Target, a HEAT repeat domain-containing protein (possibly a single domain of it): MSCATSEAALVALDQIDRDHYADRLEAVLSDDHHAARRNALISLFKLRGEDVLDDAIGLAADPSDRVRKWAAHVLGGIDDDRARTTLEGLAMSDDSDIVALTARHARSVDPDRFRRRFAGALEEGDTLLPGEDLLNRQPTL

Starting binder, a nanobody: EVQLVESGGGVVQPGGSLRLSCVASRIDIKYLTIAWYRQTPGNQRDWLATITPKGRTNYADSVKGRFTVSRDNAKNTVYLQMNSLRPEDTALYYCRDVENNYWGQGTLVTVSS

Predicted complex (target, then binder):
């Protein structure tokens, strides 16, 4: 099953029940494909905000640096000491330069400003990583 | 200080099973995300499995179907059940508190015919 097929199925369920949709996304956090895990985390953050803290911390240990990078982004949008501590670990110890750099940047960003980007349109001129436009749009991959 | 102590390592024949334990002190493990890693000499630590406080698990492809991570909050312990062991599973096995980036000292698993 391709990553795009999994995302399309989740979007189709969005119209039925938000709780049902969130439960389906939580199951996708363990999918074999890294892109599905990444997109499920982003979608859960949009739906539940700071309640995804434990899931984001779990994915900070993901074998894919793409998933760990997005875990760092999500943790940057959560105003919580556990999120900050996890980001410190990623910044200091992650073997991927992009993950460590992302975590360092996320530690310096105001969580409330970061959350506004998730809730609204992307601000002109902001530096965002590839794929961030999915945060406020329908899944495309 | 938070400490993680691994145990349960040993020598086992191929096809055998072992259960590793990761016991936490000075913190309630039910609030922790715990990951298991292994390391052979001269190599980086390889991620194997993760368990979150909600009980969600993820596994590396190399161990999926053979290894199972679980938690027993009453004993403040996370387990790694290793079945169908192979010589390439020979390594030093670590548990990690992902949130606080603390590592145990490791327990040695040797799979030898």
């Amino acid at each position: 099953m391709s990553c795009a097929t999994s995302e399309a199925a989740l979007v189709a369920l969005d119209q039925i029940d938000r709780d049902h949709y969130a439960d389906r996304l939580e199951a996708v956090l363990s999918d074999d494909h890294h892109a599905a895990r990444r997109n499920a985390l982003i979608s859960l953050f949009k739906l539940r905000g700071e309640d995804v803290l434990d899931d984001a911390i779990g994915l900070a240990a993901d074998p894919s640096d793409r998933v760990r990078k997005w875990a760092a982004h999500v943790l940057g949008g959560i105003d919580d000491d556990r999120a900050r501590t996890t980001l410190e670990g990623l910044a200091m110890s992650d073997d991927s330069d992009i993950v460590a750099l992302t975590a360092r940047h996320a530690r310096s960003v105001d969580p409330d400003r970061f959350r506004r980007r998730f809730a609204g349109a992307l601000e002109e001129g902001d530096t965002l990583l590839p794929g961030e436009d999915l945060l406020n749009r329908q899944p495309t991959l | 200080e938070v400490q993680l102590v691994e145990s349960g390592g040993g020598v086992v024949q191929p096809g055998g099973s072992l259960r590793l334990s990761c016991v936490a002190s000075r913190i309630d493990i039910k609030y922790l995300t715990i990951a298991w890693y292994r390391q052979t000499p001269g190599n980086q630590r390889d991620w194997l499995a993760t368990i979150t406080p909600k009980g969600r698990t993820n596994y590396a492809d190399s161990v999926k179907g053979r290894f199972t991570v679980s938690r027993d909050n009453a004993k403040n312990t996370v387990y790694l059940q290793m079945n169908s062991l192979r010589p390439e599973d020979t390594a030093l096995y670590y548990c990690r508190d992902v949130e606080n980036n603390y590592w145990g000292q490791g327990t040695l698993v040797t799979v030898s015919s």

The site is mostly helical and rich in acidic residues. The binder's CDR2 loop lies against target Glu26, Leu29, Ser30, Asp54 and Asp55, while CDR1 and CDR3 between them meet target Ile57, Gly58, Ala61, Arg82 and Ser93. The framework reaches two target loop residues, Asp32 and Pro63. Numbering runs sequentially along each chain and follows no antibody scheme.

All structures and effects on binding here are a computer model's judgments, not measurements. Each mutant carries one change to the binder and is compared with the reference, the best design so far.

What does Ile34→Met do in CDR1?

Prediction: Computed binding goes down. Binder Ile34 has no consistent contact with the target, and the mutant cannot be placed reliably, so contacts do not explain the loss. The starting design remains the reference.

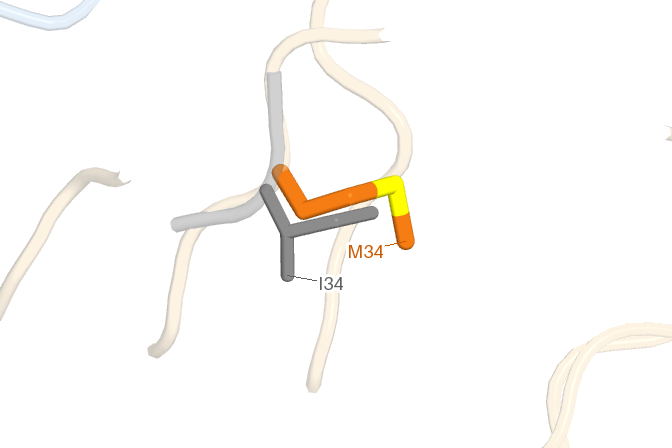
Ile34→Met, with the old side chain gray and the new one orange; target residues, blue in these close-ups, are too distant to appear here. In every panel, a dashed line is a polar contact in that particular model; the text follows the consensus of the predictions, so the two can differ.

How does Glu99→Gly in CDR3 fare?

Prediction: The change is predicted to be strongly beneficial. Binder Glu99 rests against target Ile57 and Arg82 and forms a salt bridge with the arginine. Glycine gives these up, but its backbone hydrogen-bonds to target Thr86, including a main-chain to main-chain bond. Binder Thr33 and Val98 also settle against target Ile57. Removing the side chain probably lets the loop approach the helix more closely, which seems to outweigh the lost ion pair. This mutant becomes the reference.

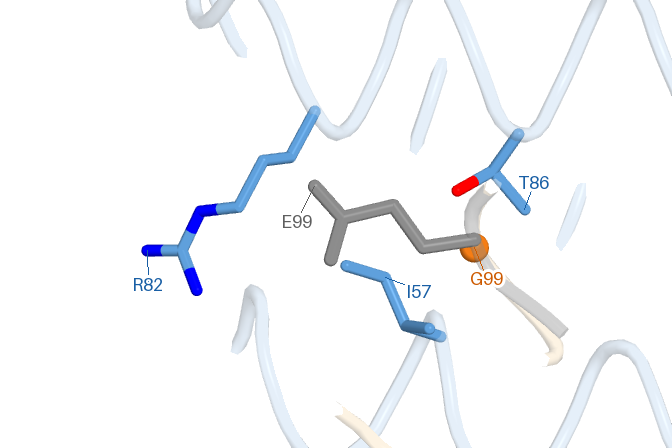
Glu99→Gly beside target Ile57, Arg82 and Thr86.

What follows from Thr57→Asn in CDR2?

Prediction: Computed binding falls, and threonine stays. Either residue hydrogen-bonds to target Ser30 through its backbone, so the contacts offer no reason for the difference.

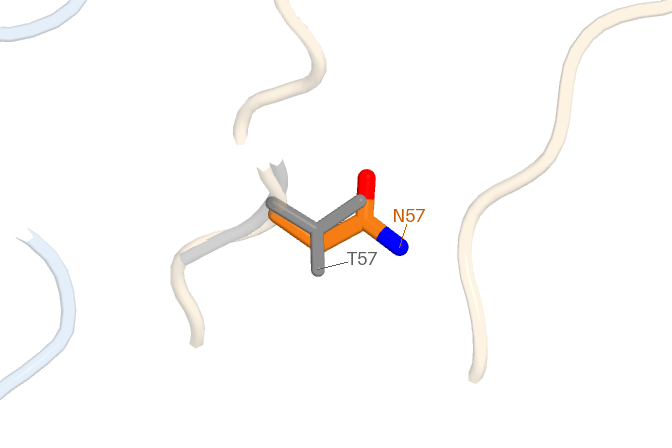
Thr57→Asn, with no target residue near enough to draw.

What is the effect of Asn58→Leu in CDR2?

Prediction: It is predicted to be highly deleterious. Binder Asn58 hydrogen-bonds to the backbone of target Leu29 and to target Ser30, which it also leans against. A leucine side chain cannot form such bonds, but the mutant has no dependable modelled position, so the cause of the loss is uncertain. Asparagine is kept.

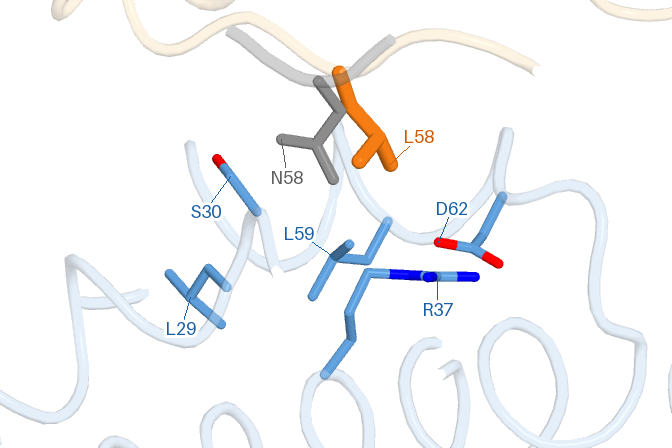
Asn58→Leu among target Leu29, Ser30, Arg37, Leu59 and Asp62.

How does the interface respond to Arg56→Glu in CDR2?

Prediction: Computed binding goes down sharply. Binder Arg56 lies against target Leu29 and forms a salt bridge with target Asp55. No convincing complex emerges for the mutant. A likely reason is that glutamate removes the ion pair and brings negative charge to an already acidic patch. The reference stands.

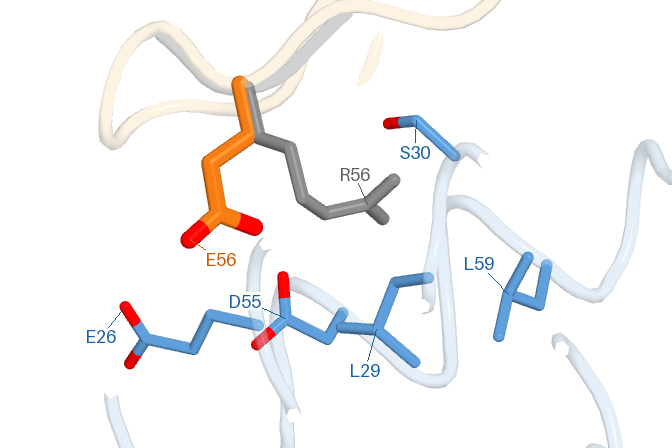
Arg56→Glu laid onto the reference's pose, near target Glu26, Leu29 and Asp55.

What about Asn101→Arg in CDR3?

Prediction: A large drop in binding is computed. In the reference, binder Asn101 only grazes target Gly89 and Ser93. The much longer arginine may not fit beside this helix, although the mutant's placement is too uncertain to show that. The change is not kept.

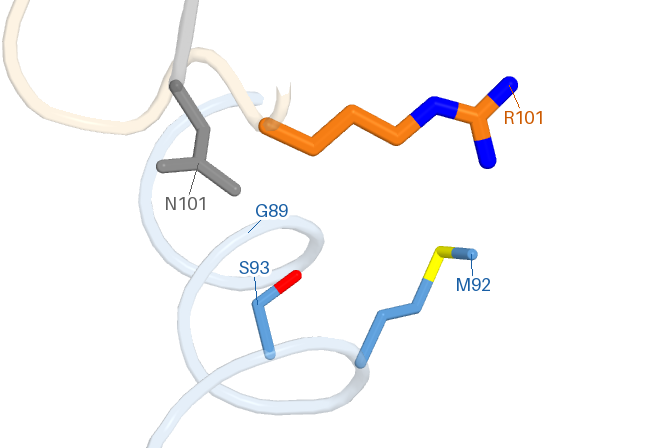
Asn101→Arg overlaid on the reference's pose, with target Gly89, Met92 and Ser93.

What happens with Arg56→His in CDR2?

Prediction: This change is predicted to be strongly deleterious. Histidine touches target Glu26 and hydrogen-bonds to its backbone, replacing arginine's contacts with target Leu29 and Asp55. Elsewhere, binder Trp47 gains contact with target Ala61, and binder Asp61 no longer sits near the like charge of target Asp32. However, binder Asn58 loses its hydrogen bond to target Ser30, and binder Gly99 its bond to the main chain of target Thr86. Shorter and mostly uncharged, histidine probably cannot anchor the loop as arginine's salt bridge does. Arginine stays.

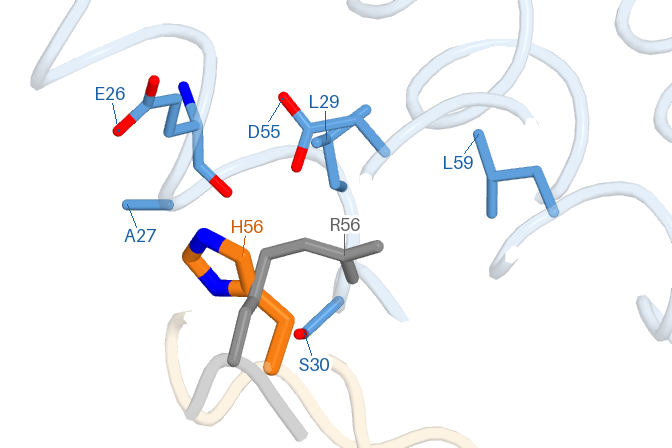
Arg56→His with target Glu26, Leu29, Ser30 and Asp55.

Does Pro53→Ala in CDR2 alter binding?

Prediction: Computed binding goes up. Binder Pro53 simply rests on target Asp54, whereas alanine hydrogen-bonds to it through the backbone. Binder Thr52 and the backbone of binder Lys54 gain hydrogen bonds to the same aspartate, and the lysine also packs against it. Proline lacks a backbone NH and restricts the chain's shape, so replacing it plausibly lets the loop gather donors around the carboxylate. The mutant is the new reference.

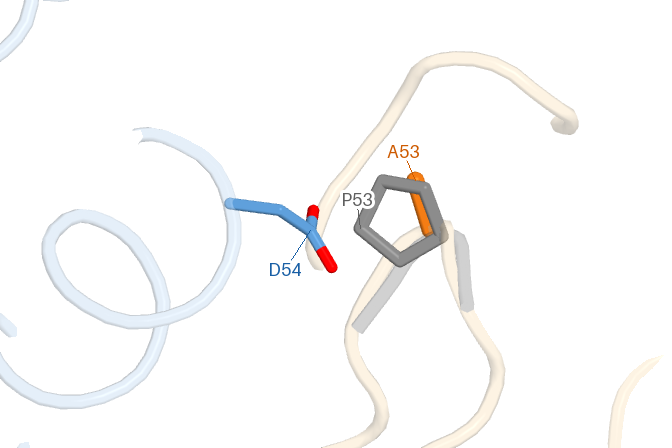
Pro53→Ala next to target Asp54.

What does Thr50→Lys do in CDR2?

Prediction: The change is predicted to be very deleterious. Binder Thr50 makes only glancing contact with target Gly58 and Ala61, and the mutant finds no reliable binding position. A long, charged side chain may be hard to accommodate against these small, uncharged residues. Threonine is retained.

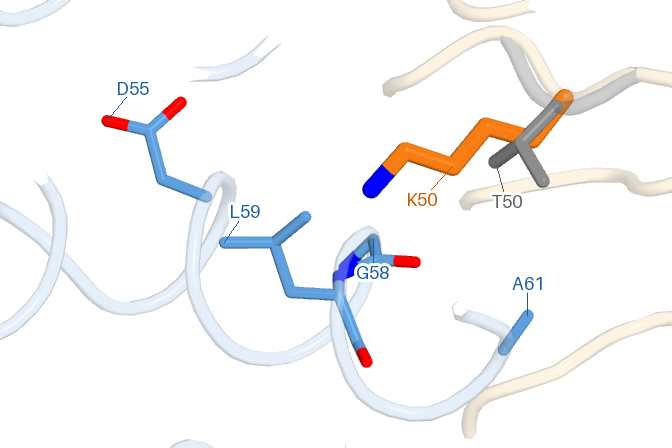
Thr50→Lys placed on the reference's pose, with target Asp55, Gly58, Leu59 and Ala61.

How does Gly99→Ser in CDR3 compare?

Prediction: It is predicted to be neutral. Serine keeps the bond between its main chain and that of target Thr86, while glycine's other backbone bond to that residue gives way to one with target Thr85. Binder Thr52 gains packing against target Asp54, and binder Asn58 loses its hydrogen bond to target Ser30. Either small residue appears to let the backbone reach the helix. The reference keeps glycine.

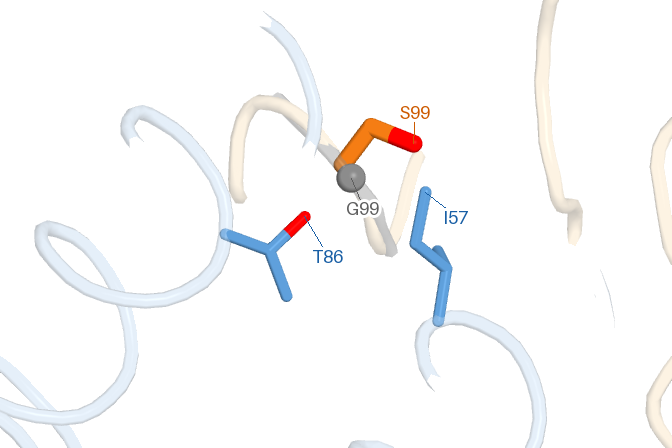
Gly99→Ser beside target Ile57 and Thr86.

What comes of Thr33→Val in CDR1?

Prediction: The change is predicted to be beneficial. Both residues pack against target Ile57, but valine has a methyl group in place of threonine's hydroxyl, which probably suits this nonpolar neighbour better. The backbone of binder Gly99 also picks up a hydrogen bond to target Thr85. This mutant takes over as the reference.

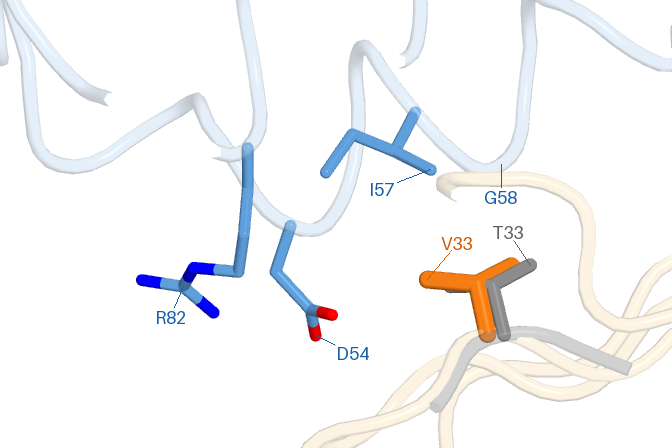
Thr33→Val among target Asp54, Ile57, Gly58 and Arg82.

What is the effect of Tyr31→Gly in CDR1?

Prediction: Computed binding stays about level. Binder Tyr31 only brushes target Arg82 in the reference, while glycine makes a backbone hydrogen bond to it. The aromatic ring therefore seems to add little to this interface. The change is not carried forward.

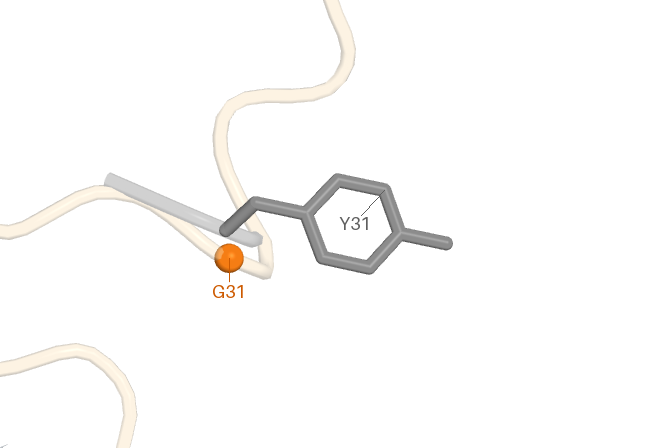
Tyr31→Gly, with no target residue close enough to be shown.

How does Asn58→Gln in CDR2 fare?

Prediction: Computed binding is essentially unchanged. Glutamine, longer by one methylene, exchanges asparagine's contacts with target Leu29 and Ser30 for a hydrogen bond to target Asp62. The new partner may make up for the old ones. Asparagine remains in the reference.

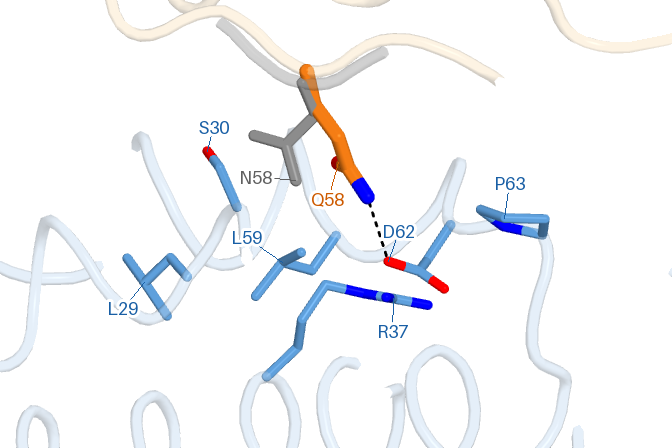
Asn58→Gln near target Leu29, Ser30 and Asp62.

And Asn58→Phe at the same position?

Prediction: This too is predicted to be neutral. The ring lies against target Leu29, Ser30 and Leu59, without asparagine's hydrogen bonds. Binder Arg56 adds packing against target Asp55, while binder Thr57 loses its backbone bond to target Ser30. Packing can apparently stand in for polar contacts here, so lost hydrogen bonds alone are unlikely to explain the leucine result, though that came on an earlier reference. The current reference stands.

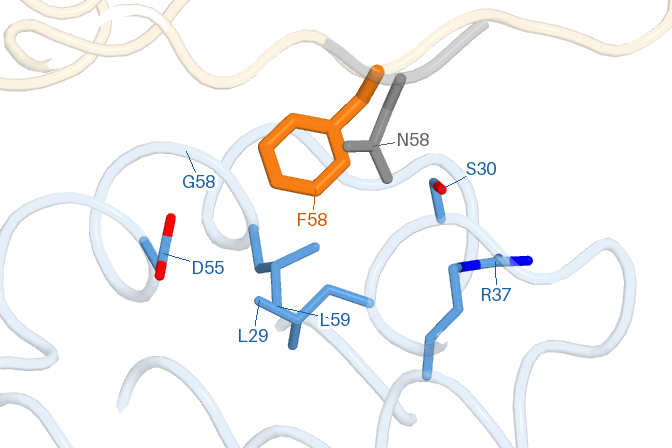
Asn58→Phe with target Leu29, Ser30, Asp55 and Leu59.

What does Arg56→Glu do now that the binder carries Ala53 and Val33?

Prediction: Computed binding goes down. This time the complex can be modelled, and it puts the glutamate near the like charge of target Glu26. Arginine's contacts with target Leu29 and Asp55 are gone, as are the hydrogen bonds from binder Thr57 and Asn58 to target Ser30. Together with the histidine result, this suggests that the patch favors a long, positively charged side chain. Arginine is kept.

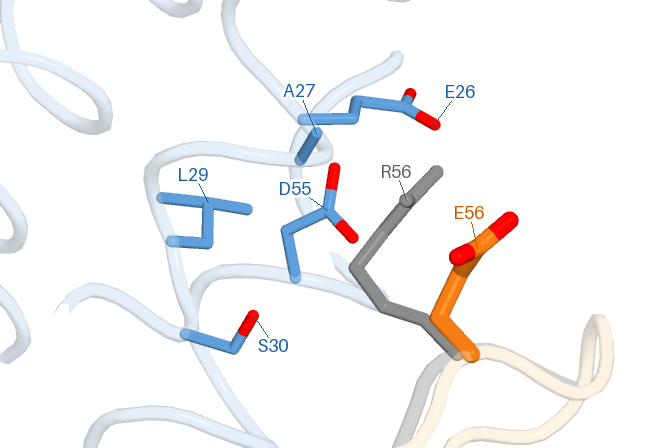
Arg56→Glu among target Glu26, Leu29, Ser30 and Asp55.

Which design comes out best overall?

It combines Thr33→Val, Pro53→Ala and Glu99→Gly. Its predicted binding is far better than that of the starting nanobody, and its interface is modelled with confidence.

Final binder: EVQLVESGGGVVQPGGSLRLSCVASRIDIKYLVIAWYRQTPGNQRDWLATITAKGRTNYADSVKGRFTVSRDNAKNTVYLQMNSLRPEDTALYYCRDVGNNYWGQGTLVTVSS

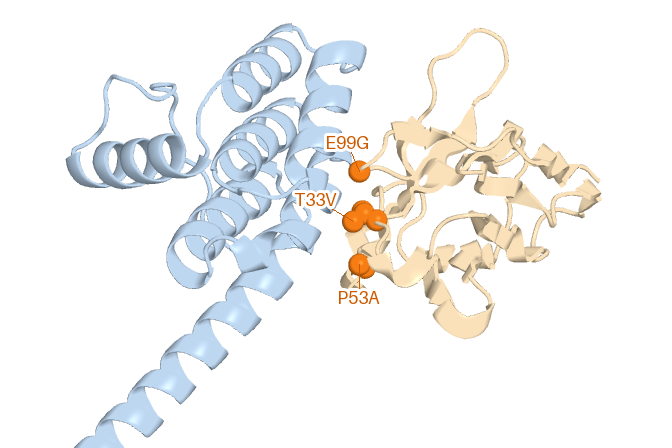
The final complex, with the target pale blue, the binder pale orange and the changes Thr33→Val, Pro53→Ala and Glu99→Gly marked by orange spheres.

What does this target want from a binder?

The predictions favor loops whose backbones can hydrogen-bond to the target's helices. That means a small residue, glycine or serine, at binder position 99 facing target Thr85 and Thr86, and alanine over proline at binder position 53, where the loop gathers around target Asp54. They also favor nonpolar cover for target Ile57, supplied by binder Val33 and Val98, and arginine at binder position 56 to span target Leu29 and Asp55. Binder Lys54 and Lys64 add modelled salt bridges to target Asp55 and Asp32, and binder Trp47 rests on target Pro63, though no mutant tests these three.

There is some freedom at binder position 31, where glycine matches tyrosine, and at 58, where glutamine and phenylalanine match asparagine but leucine fares badly. The predictions also argue against giving the binder glutamate or histidine at 56, lysine at 50 or arginine at 101, so an acidic site does not reward positive charge everywhere. Methionine at 34 and asparagine at 57 of the binder are disfavored too, for reasons the contacts do not reveal.